# Editing an antibody Fv against a DUF7683 domain-containing protein

The target is a DUF7683 domain-containing protein from Gammaproteobacteria: MIYTVEAFDNGTGFLVFEETLPEGYDETLKKVMGWTADQQGWEGYDLTRSQLEALENILGKSIYDPAYIFQISCSEQN

The starting Fv, with heavy (H:) and light (L:) chains each numbered sequentially, is: VH: EVQLVESGGGLVQPGGSLRLSCAASGFTISNYIIHWVRQSPGKGLEWVARISPHEGNTRYADSVKGRFTISADTSKNTAYLQMNSLRAEDTAIYYCSRGMSSNPRFFEYWGQGTLVTVSS VL: DIQMTQSPILLSASVGDRVTITCRASQDIRKKLAWYQQRTNGSPRLLIYSANRLQSGVPSRFSGSRSGTDFTLTISSLQPEDEADYYCQQGLNLNATFGAGTKVEIK

Modelled complex:
């Protein structure tokens, strides 16, 4: 499963940038997101600030900006 | 059973105000994105506003920014749309809708709607 | 804004017919497309999300497909209760936009 953090401009609602998470975090993401079921590759979720902070730790960089709304999306590996 | 029930619509003069309510049952609104979507003969379906449950983050369509305010009272399991400085083009049926938890940009459940008419 | 162009505006068909409704996005929206049904005097009802995923409780005669920026809703065998307006909606960005609708009538 491929996970992508998406940043949307709060003013326009348009996607500004995205960051793909490294592989191997399925179980960590279940805990961070509170998922009780496996993701199927079509899902997307709004992130809380605490969820985003956990994802920043996985990415190894700070991406938070109060001008953005953040979501995580799931897609299937080929 | 998931239900959303809108109320507070009516006839109002241009420049007036109305407050719409969206009473939710069968789920806890603080766990979901709640939207207002309106429908008019001239513009069809138009997204109006959303509120995110976790930090109370709000967003508005450009056509209503500065005039409308979306809010929620979790103790009453109810969302609100405060509409100020109403214009004739705000005449529509107003629906509240629950975003899908696994895809909040899609509108999973809709209320019956409440009619707002803005006319002299 | 992302514009959603639906066709046809009006479609008349008989019970049992295969019905196809088209929606074109003004730019690539990936699979971020939903279809809604609205019967006369009713509220919109989600049928299809993410281009081809059937919402729970929706009959299997409804299906969705994508080819680039063109999206299709198909009703494999039209039933009397399918007489309604149908709308597409893009969910690529946070500001959702809807198509103008397609009215499906039973003749």
């Amino acid at each position: 499963m491929i996970y992508t953090v998406e940043a949307f401009d709060n003013g326009t609602g348009f996607l500004v940038f995205e960051e793909t998470l490294p592989e191997g975090y399925d179980e960590t993401l279940k805990k961070v997101m509170g998922w009780t079921a496996d993701q199927q590759g079509w899902e997307g979720y709004d992130l809380t600030r605490s969820q985003l902070e956990a994802l920043e730790n996985i990415l190894g960089k700070s991406i938070y900006d109060p001008a953005y709304i953040f979501q995580i999306s799931c897609s299937e590996q080929n | 059973e998931v239900q959303l029930v809108e109320s507070g619509g009516g006839l109002v003069q241009p420049g007036g105000s109305l407050r719409l309510s969206c009473a939710a049952s069968g789920f806890t609104i603080s766990n979901y994105i709640i939207h207002w979507v309106r429908q008019s003969p001239g513009k069809g379906l138009e997204w109006v506003a959303r509120i995110s449950p976790h930090e109370g983050n709000t967003r508005y369509a450009d056509s209503v920014k500065g005039r409308f305010t979306i809010s929620a009272d979790t103790s009453k399991n109810t969302a609100y749309l405060q509409m100020n400085s109403l214009r004739a083009e705000d005449t529509a049926i107003y629906y509240c809708s629950r975003g899908m938890s696994s895809n909040p940009r899609f509108f999973e459940y809709w209320g019956q709607g409440t009619l707002v008419t803005v006319s002299s | 804004d992302i514009q959603m162009t639906q066709s046809p505006i009006l479609l008349s068909a008989s019970v049992g017919d295969r019905v196809t409704i088209t929606c074109r996005a003004s730019q690539d929206i990936r699979k971020k497309l939903a279809w809604y049904q609205q019967r006369t005097n009713g509220s919109p009802r989600l049928l299809i999300y993410s281009a081809n995923r059937l919402q729970s409780g929706v009959p299997s005669r409804f299906s969705g497909s994508r080819s680039g920026t063109d999206f299709t809703l198909t009703i494999s065998s039209l039933q009397p209760e399918d007489e309604a307006d149908y709308y597409c909606q893009q969910g690529l960005n946070l500001n959702a936009t809807f198509g103008a609708g397609t009215k499906v009538e039973i003749k």

All structures and binding effects described here are computed, and none has been measured.

## Step 1. H:I33R

H:I33R, in CDR-H1, leaves the ranking essentially unchanged. H:Ile33 rests against target Asp46, and arginine turns this contact into a salt bridge. However, H:Arg50 loses its own bridge to Asp46, so one charge pair may simply replace another. The parent sequence is kept.

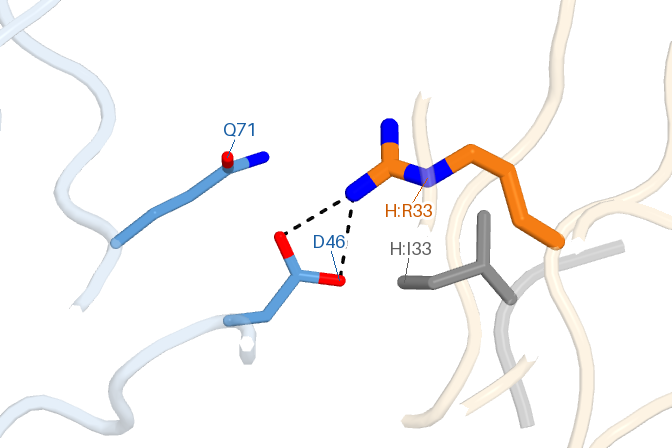
H:I33R is shown with target Asp46 and Gln71, with the old side chain in gray, the new one in orange and target residues in blue. Throughout, dashed lines are the polar contacts of just the one model drawn; the text counts only contacts that most of the models share.

## Step 2. L:Y49W

The framework edit L:Y49W ranks level with the parent sequence. Tyrosine and tryptophan both lie against target Trp42, a loop residue, and the larger ring finds no additional partner. L:Tyr49 stays.

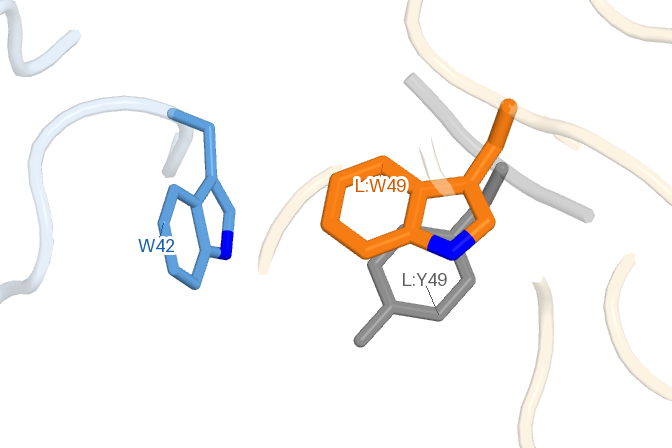
L:Y49W is shown beside target Trp42.

## Step 3. L:Q55E

With L:Q55E in CDR-L2, the modelled interaction holds steady. Neither glutamine nor glutamate makes a lasting contact with the target, so the new negative charge apparently has nothing there to pair with. The edit is dropped.

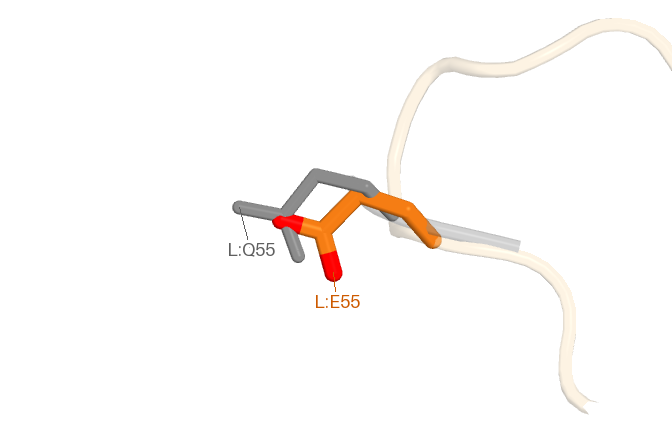
L:Q55E is shown with no target residue near enough to draw.

## Step 4. L:R53H

L:R53H, also in CDR-L2, is neutral in the calculation. Histidine takes over the arginine's contact with target Trp42, and L:Ser50 gains a hydrogen bond to that residue's backbone. The contact seems not to need a full positive charge. The parent sequence stands.

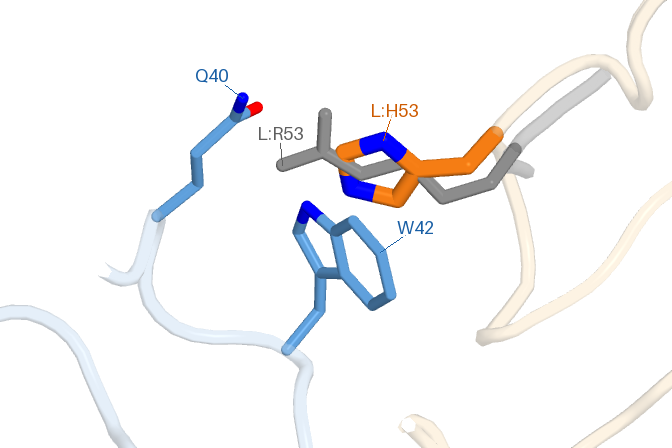
L:R53H is shown with target Gln40 and Trp42.

## Step 5. H:S102W and H:P104R

Together, the CDR-H3 edits H:S102W and H:P104R perform about as well as the parent sequence in silico. Like the serine, H:Trp102 lies against target Trp42, Glu43 and Tyr45 and forms a backbone-to-backbone hydrogen bond with Gly44. H:Arg104 gives up the proline's contact with target Tyr45 but adds a salt bridge to Asp46. The separate effects are unknown and could offset each other. Neither edit is retained.

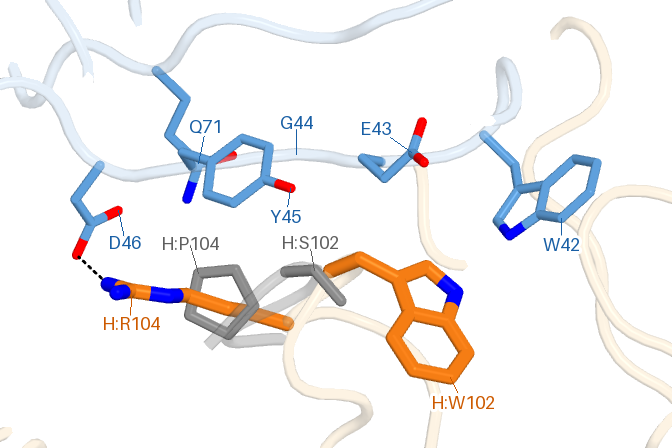
H:S102W and H:P104R are shown with target Trp42, Glu43, Gly44, Tyr45, Asp46 and Gln71.

## Step 6. L:Y49Q

L:Y49Q makes no appreciable difference to the ranking. Glutamine still rests on target Trp42, as tyrosine and tryptophan do, which suggests that this framework position does not require an aromatic ring. The parent sequence keeps its tyrosine.

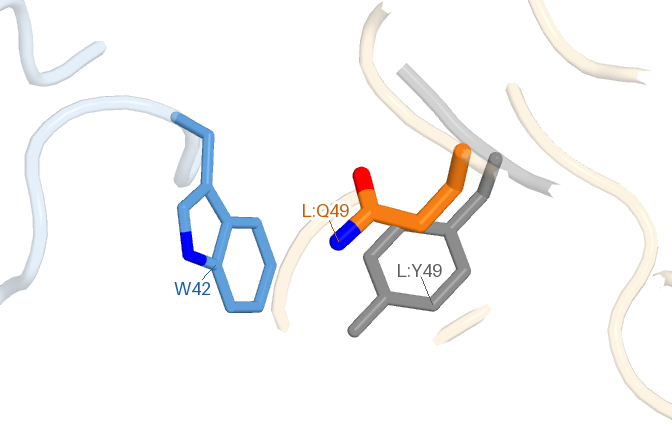
L:Y49Q is shown next to target Trp42.

## Step 7. H:R59S

The calculation is indifferent to H:R59S in CDR-H2. H:Arg59 hydrogen-bonds to the backbone of target Asp9 and Asn10 and leans on Ile69, whereas the short serine only grazes Asn10 and Ile69. Elsewhere, H:Arg105 settles against target Phe8 and L:Asn93 bonds to the backbone of target Leu15. These gains may compensate, or the arginine's bonds may contribute little. The edit is not adopted.

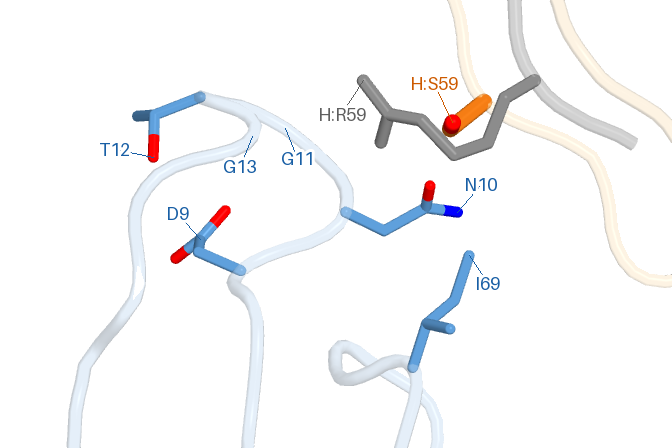
H:R59S is shown with target Asp9 through Gly13 and Ile69.

## Step 8. H:R59Y

H:R59Y is disfavored by the calculation. The variant yields no reliable bound arrangement, so the contacts that replace the arginine's bonds to target Asp9 and Asn10 cannot be described. Since serine is tolerated, losing the arginine is unlikely to be the whole cause, and the rigid ring may fit poorly. H:Arg59 remains.

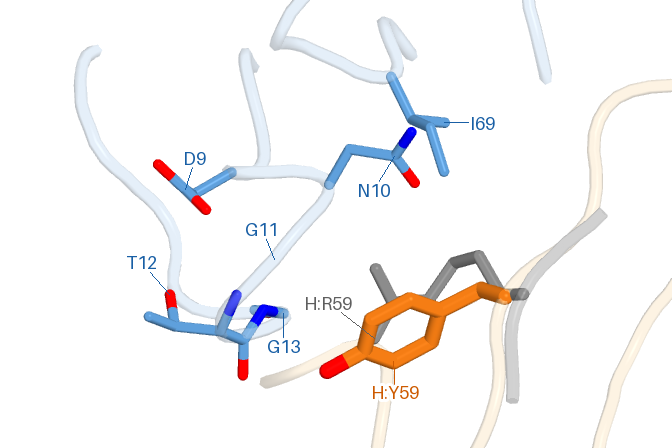
H:R59Y is shown with the target's Asp9 to Gly13 segment and Ile69.

## Step 9. L:L92M

L:L92M, in CDR-L3, outperforms the parent sequence in silico. Leucine and methionine each make only glancing contact with target Phe8, so the contacts do not explain the gain. The flexible, unbranched methionine may sit more easily within the binder's loop, though this is conjecture. The variant becomes the parent sequence.

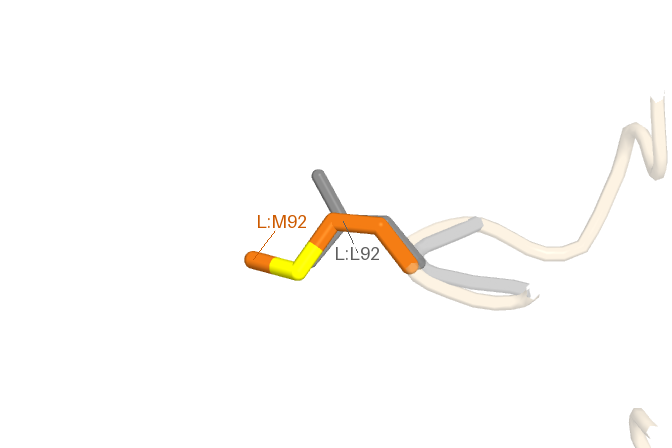
L:L92M is shown without target residues, as none is close enough to draw.

## Step 10. H:S102Y

H:S102Y ranks lower than the parent sequence. Tyrosine keeps the serine's contacts with target Trp42, Glu43 and Tyr45, along with the backbone bond to Gly44, leaving no visible reason for the drop. Bulk alone is a doubtful explanation, because tryptophan is tolerated here in step 5, albeit alongside a second edit. H:Ser102 is retained.

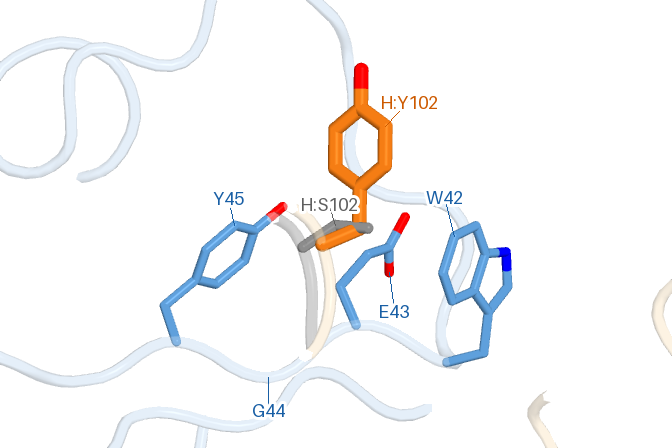
H:S102Y is shown with target Trp42, Glu43, Gly44 and Tyr45.

## Step 11. H:R59Y

When H:R59Y is made in the parent sequence carrying L:Met92, the modelled interaction gets weaker. The arginine bonds to the backbone of target Asn10 and touches Asn10 and Ile69. Tyrosine keeps touching both, reaches Gly13, and bonds instead to the backbone of Thr12 and Gly13.

L:Asn95 meanwhile loses its bond to target Thr12, although L:Asn93 gains contacts with target Gly13 and Leu15. The ring may intrude where the light chain holds this loop, which would fit both the earlier tyrosine result and the tolerance of serine. The edit is discarded.

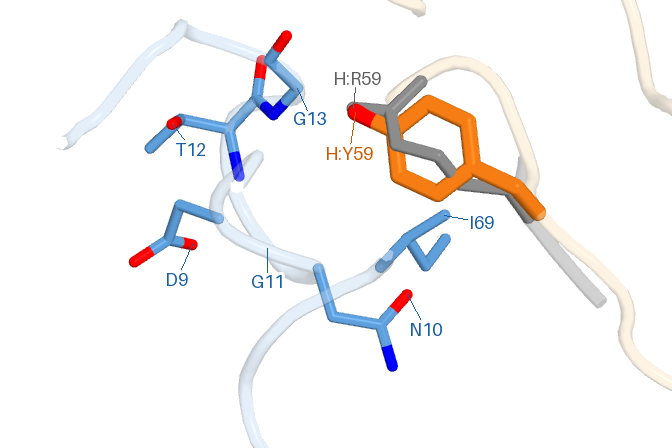
H:R59Y is shown in the L:Met92 background with target Asp9 through Gly13 and Ile69.

## Step 12. L:L94F

The CDR-L3 edit L:L94F underperforms in silico. L:Leu94 nestles against target Phe8, Gly13 and Ile69 and shares a backbone-to-backbone hydrogen bond with Gly13. Phenylalanine still touches Gly13 and Ile69, but trades Phe8 for Asn10 and loses that bond.

H:Arg59 and H:Lys65 also lose their bonds to the backbone of target Asn10 and Gly11, respectively. New contacts, including a salt bridge from L:Lys32 to target Glu6, do not make up the difference. The larger ring probably disturbs the fit along this loop, and the leucine stays.

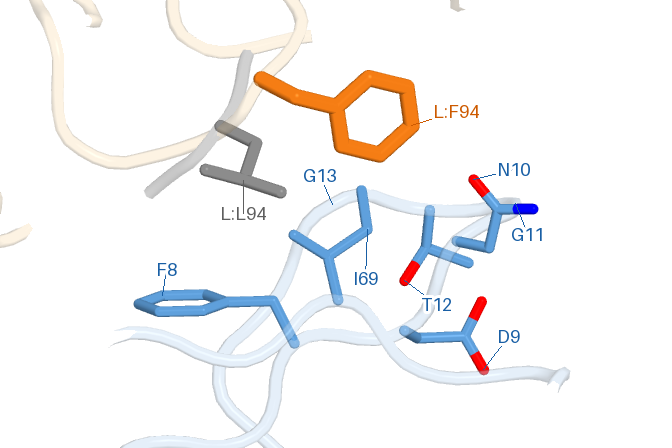
L:L94F is shown with target Phe8 through Gly13 and Ile69.

## Step 13. L:K32R

L:K32R, in CDR-L1, is strongly favored by the calculation. The lysine merely brushes target Ser73, whereas arginine forms a salt bridge with Glu6, a target strand residue that also pairs with L:Arg30. The charge is unchanged, so the large gain probably comes from geometry: arginine reaches slightly farther, and its flat guanidinium group can donate several hydrogen bonds to a carboxylate. The edit enters the parent sequence.

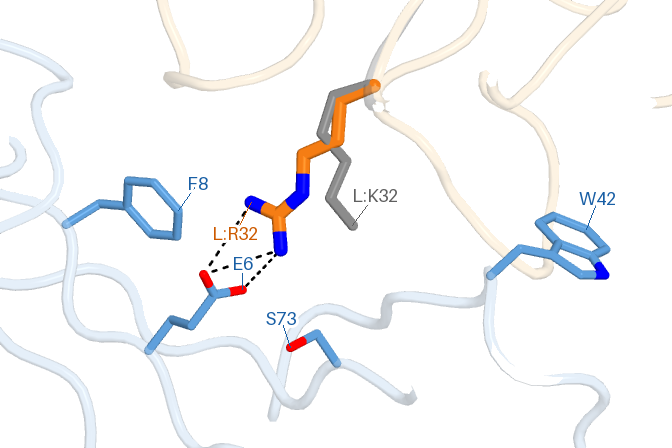
L:K32R is shown with target Glu6, Phe8, Trp42 and Ser73.

## Step 14. H:E55Q

After H:E55Q in CDR-H2, the ranking is about the same. The glutamate rests on target Thr48, while glutamine only skims Leu47 and Thr48. Neither the charge nor the closer contact appears to matter much, and the parent sequence is unchanged.

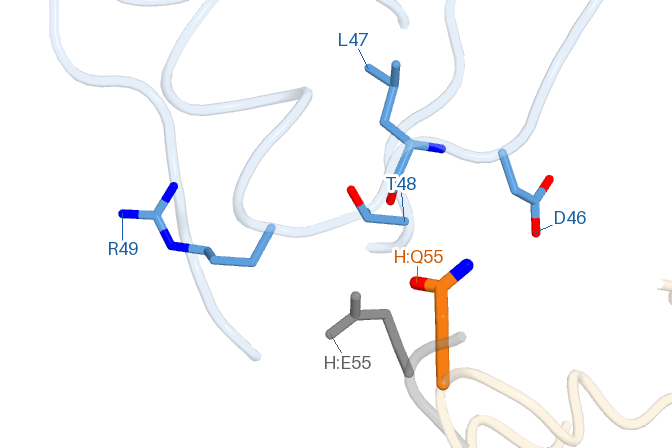
H:E55Q is shown with target Asp46, Leu47, Thr48 and Arg49.

## Step 15. H:F106Y and L:N93D

Combining H:F106Y in CDR-H3 with L:N93D in CDR-L3 makes the modelled interaction stronger. H:Phe106 has no persistent target contact, and tyrosine only just reaches target Trp42. L:Asn93 lies against target Phe14, while aspartate lightly touches Phe8, Gly13 and Phe14.

The clearer changes are in CDR-H2, where the H:Thr58 backbone bonds to target Asn10 and H:Arg59 gains bonds to the backbone of target Gly11 and Thr12. The benefit may therefore come indirectly, from better seating of this target loop. Neither edit can be credited alone, and both are carried forward.

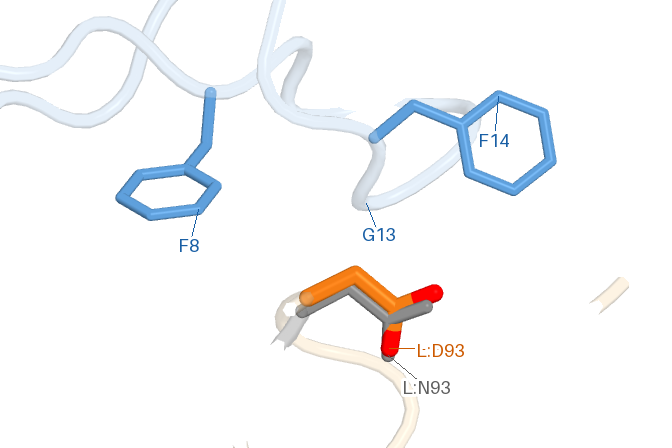
L:N93D is shown with target Phe8, Gly13 and Phe14.

## Step 16. L:R53I

L:R53I ties approximately with the parent sequence. Isoleucine lies against target Trp42 as arginine does, and H:Ile33 picks up a contact with target Asp46. Together with the histidine result, this suggests that quite different side chains can supply the Trp42 contact. L:Arg53 is kept.

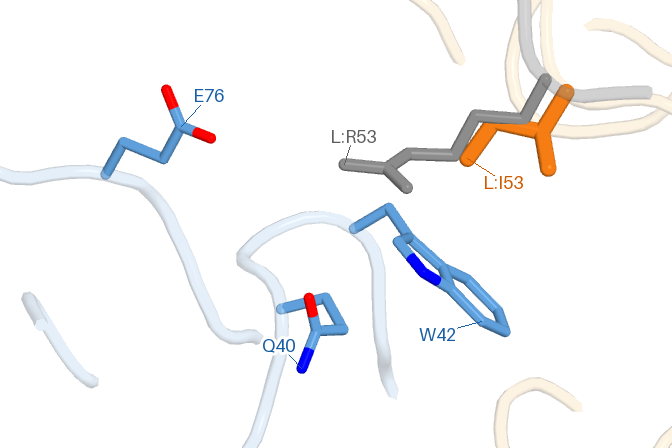
L:R53I is shown with target Gln40, Trp42 and Glu76.

## The best design

The best design carries H:F106Y, L:K32R, L:L92M and L:N93D. It ranks far higher than the starting Fv, and its interface is predicted with confidence.

Its sequence is: VH: EVQLVESGGGLVQPGGSLRLSCAASGFTISNYIIHWVRQSPGKGLEWVARISPHEGNTRYADSVKGRFTISADTSKNTAYLQMNSLRAEDTAIYYCSRGMSSNPRYFEYWGQGTLVTVSS VL: DIQMTQSPILLSASVGDRVTITCRASQDIRKRLAWYQQRTNGSPRLLIYSANRLQSGVPSRFSGSRSGTDFTLTISSLQPEDEADYYCQQGMDLNATFGAGTKVEIK

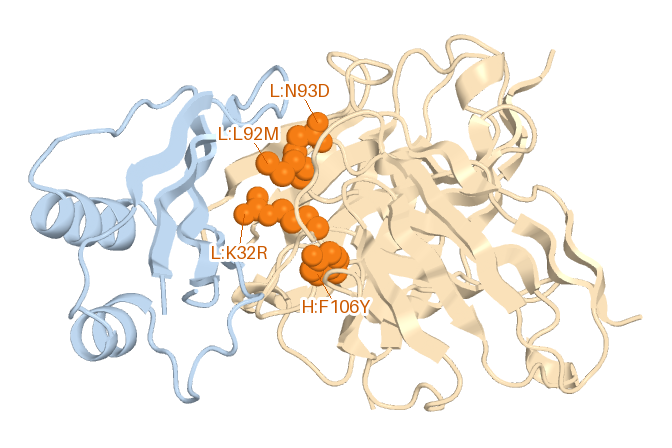
The whole final complex is shown with the target in pale blue, the binder in pale orange and the side chains that differ from the start as orange spheres.

## What the predictions favor against this target

The predictions favor arginines facing the target's acidic strand residues. The clearest case is L:Arg32, which joins L:Arg30 at target Glu6, while L:Arg30 also pairs with Glu18. Target Asp46 already has a partner in H:Arg50, and offering it another arginine brings no evident gain.

Along the target's Asn10 to Gly13 loop, the favored design hydrogen-bonds mainly to the backbone, through H:Thr58, H:Arg59, H:Lys65, L:Leu94 and L:Asn95. The aliphatic L:Leu94 also fits against target Phe8 and Ile69. Methionine at L:92 and the pairing of H:Tyr106 with L:Asp93 are favored too, despite little direct contact.

CDR-H3 holds target Gly44 through the backbones of H:Ser102 and H:Asn103, and H:Arg105 bonds to target Gln71. The Trp42 side of the target accepts varied side chains at L:49 and L:53 without rewarding any substitution tried. The edits to avoid, according to the calculation, are tyrosine at H:59, phenylalanine at L:94 and tyrosine at H:102.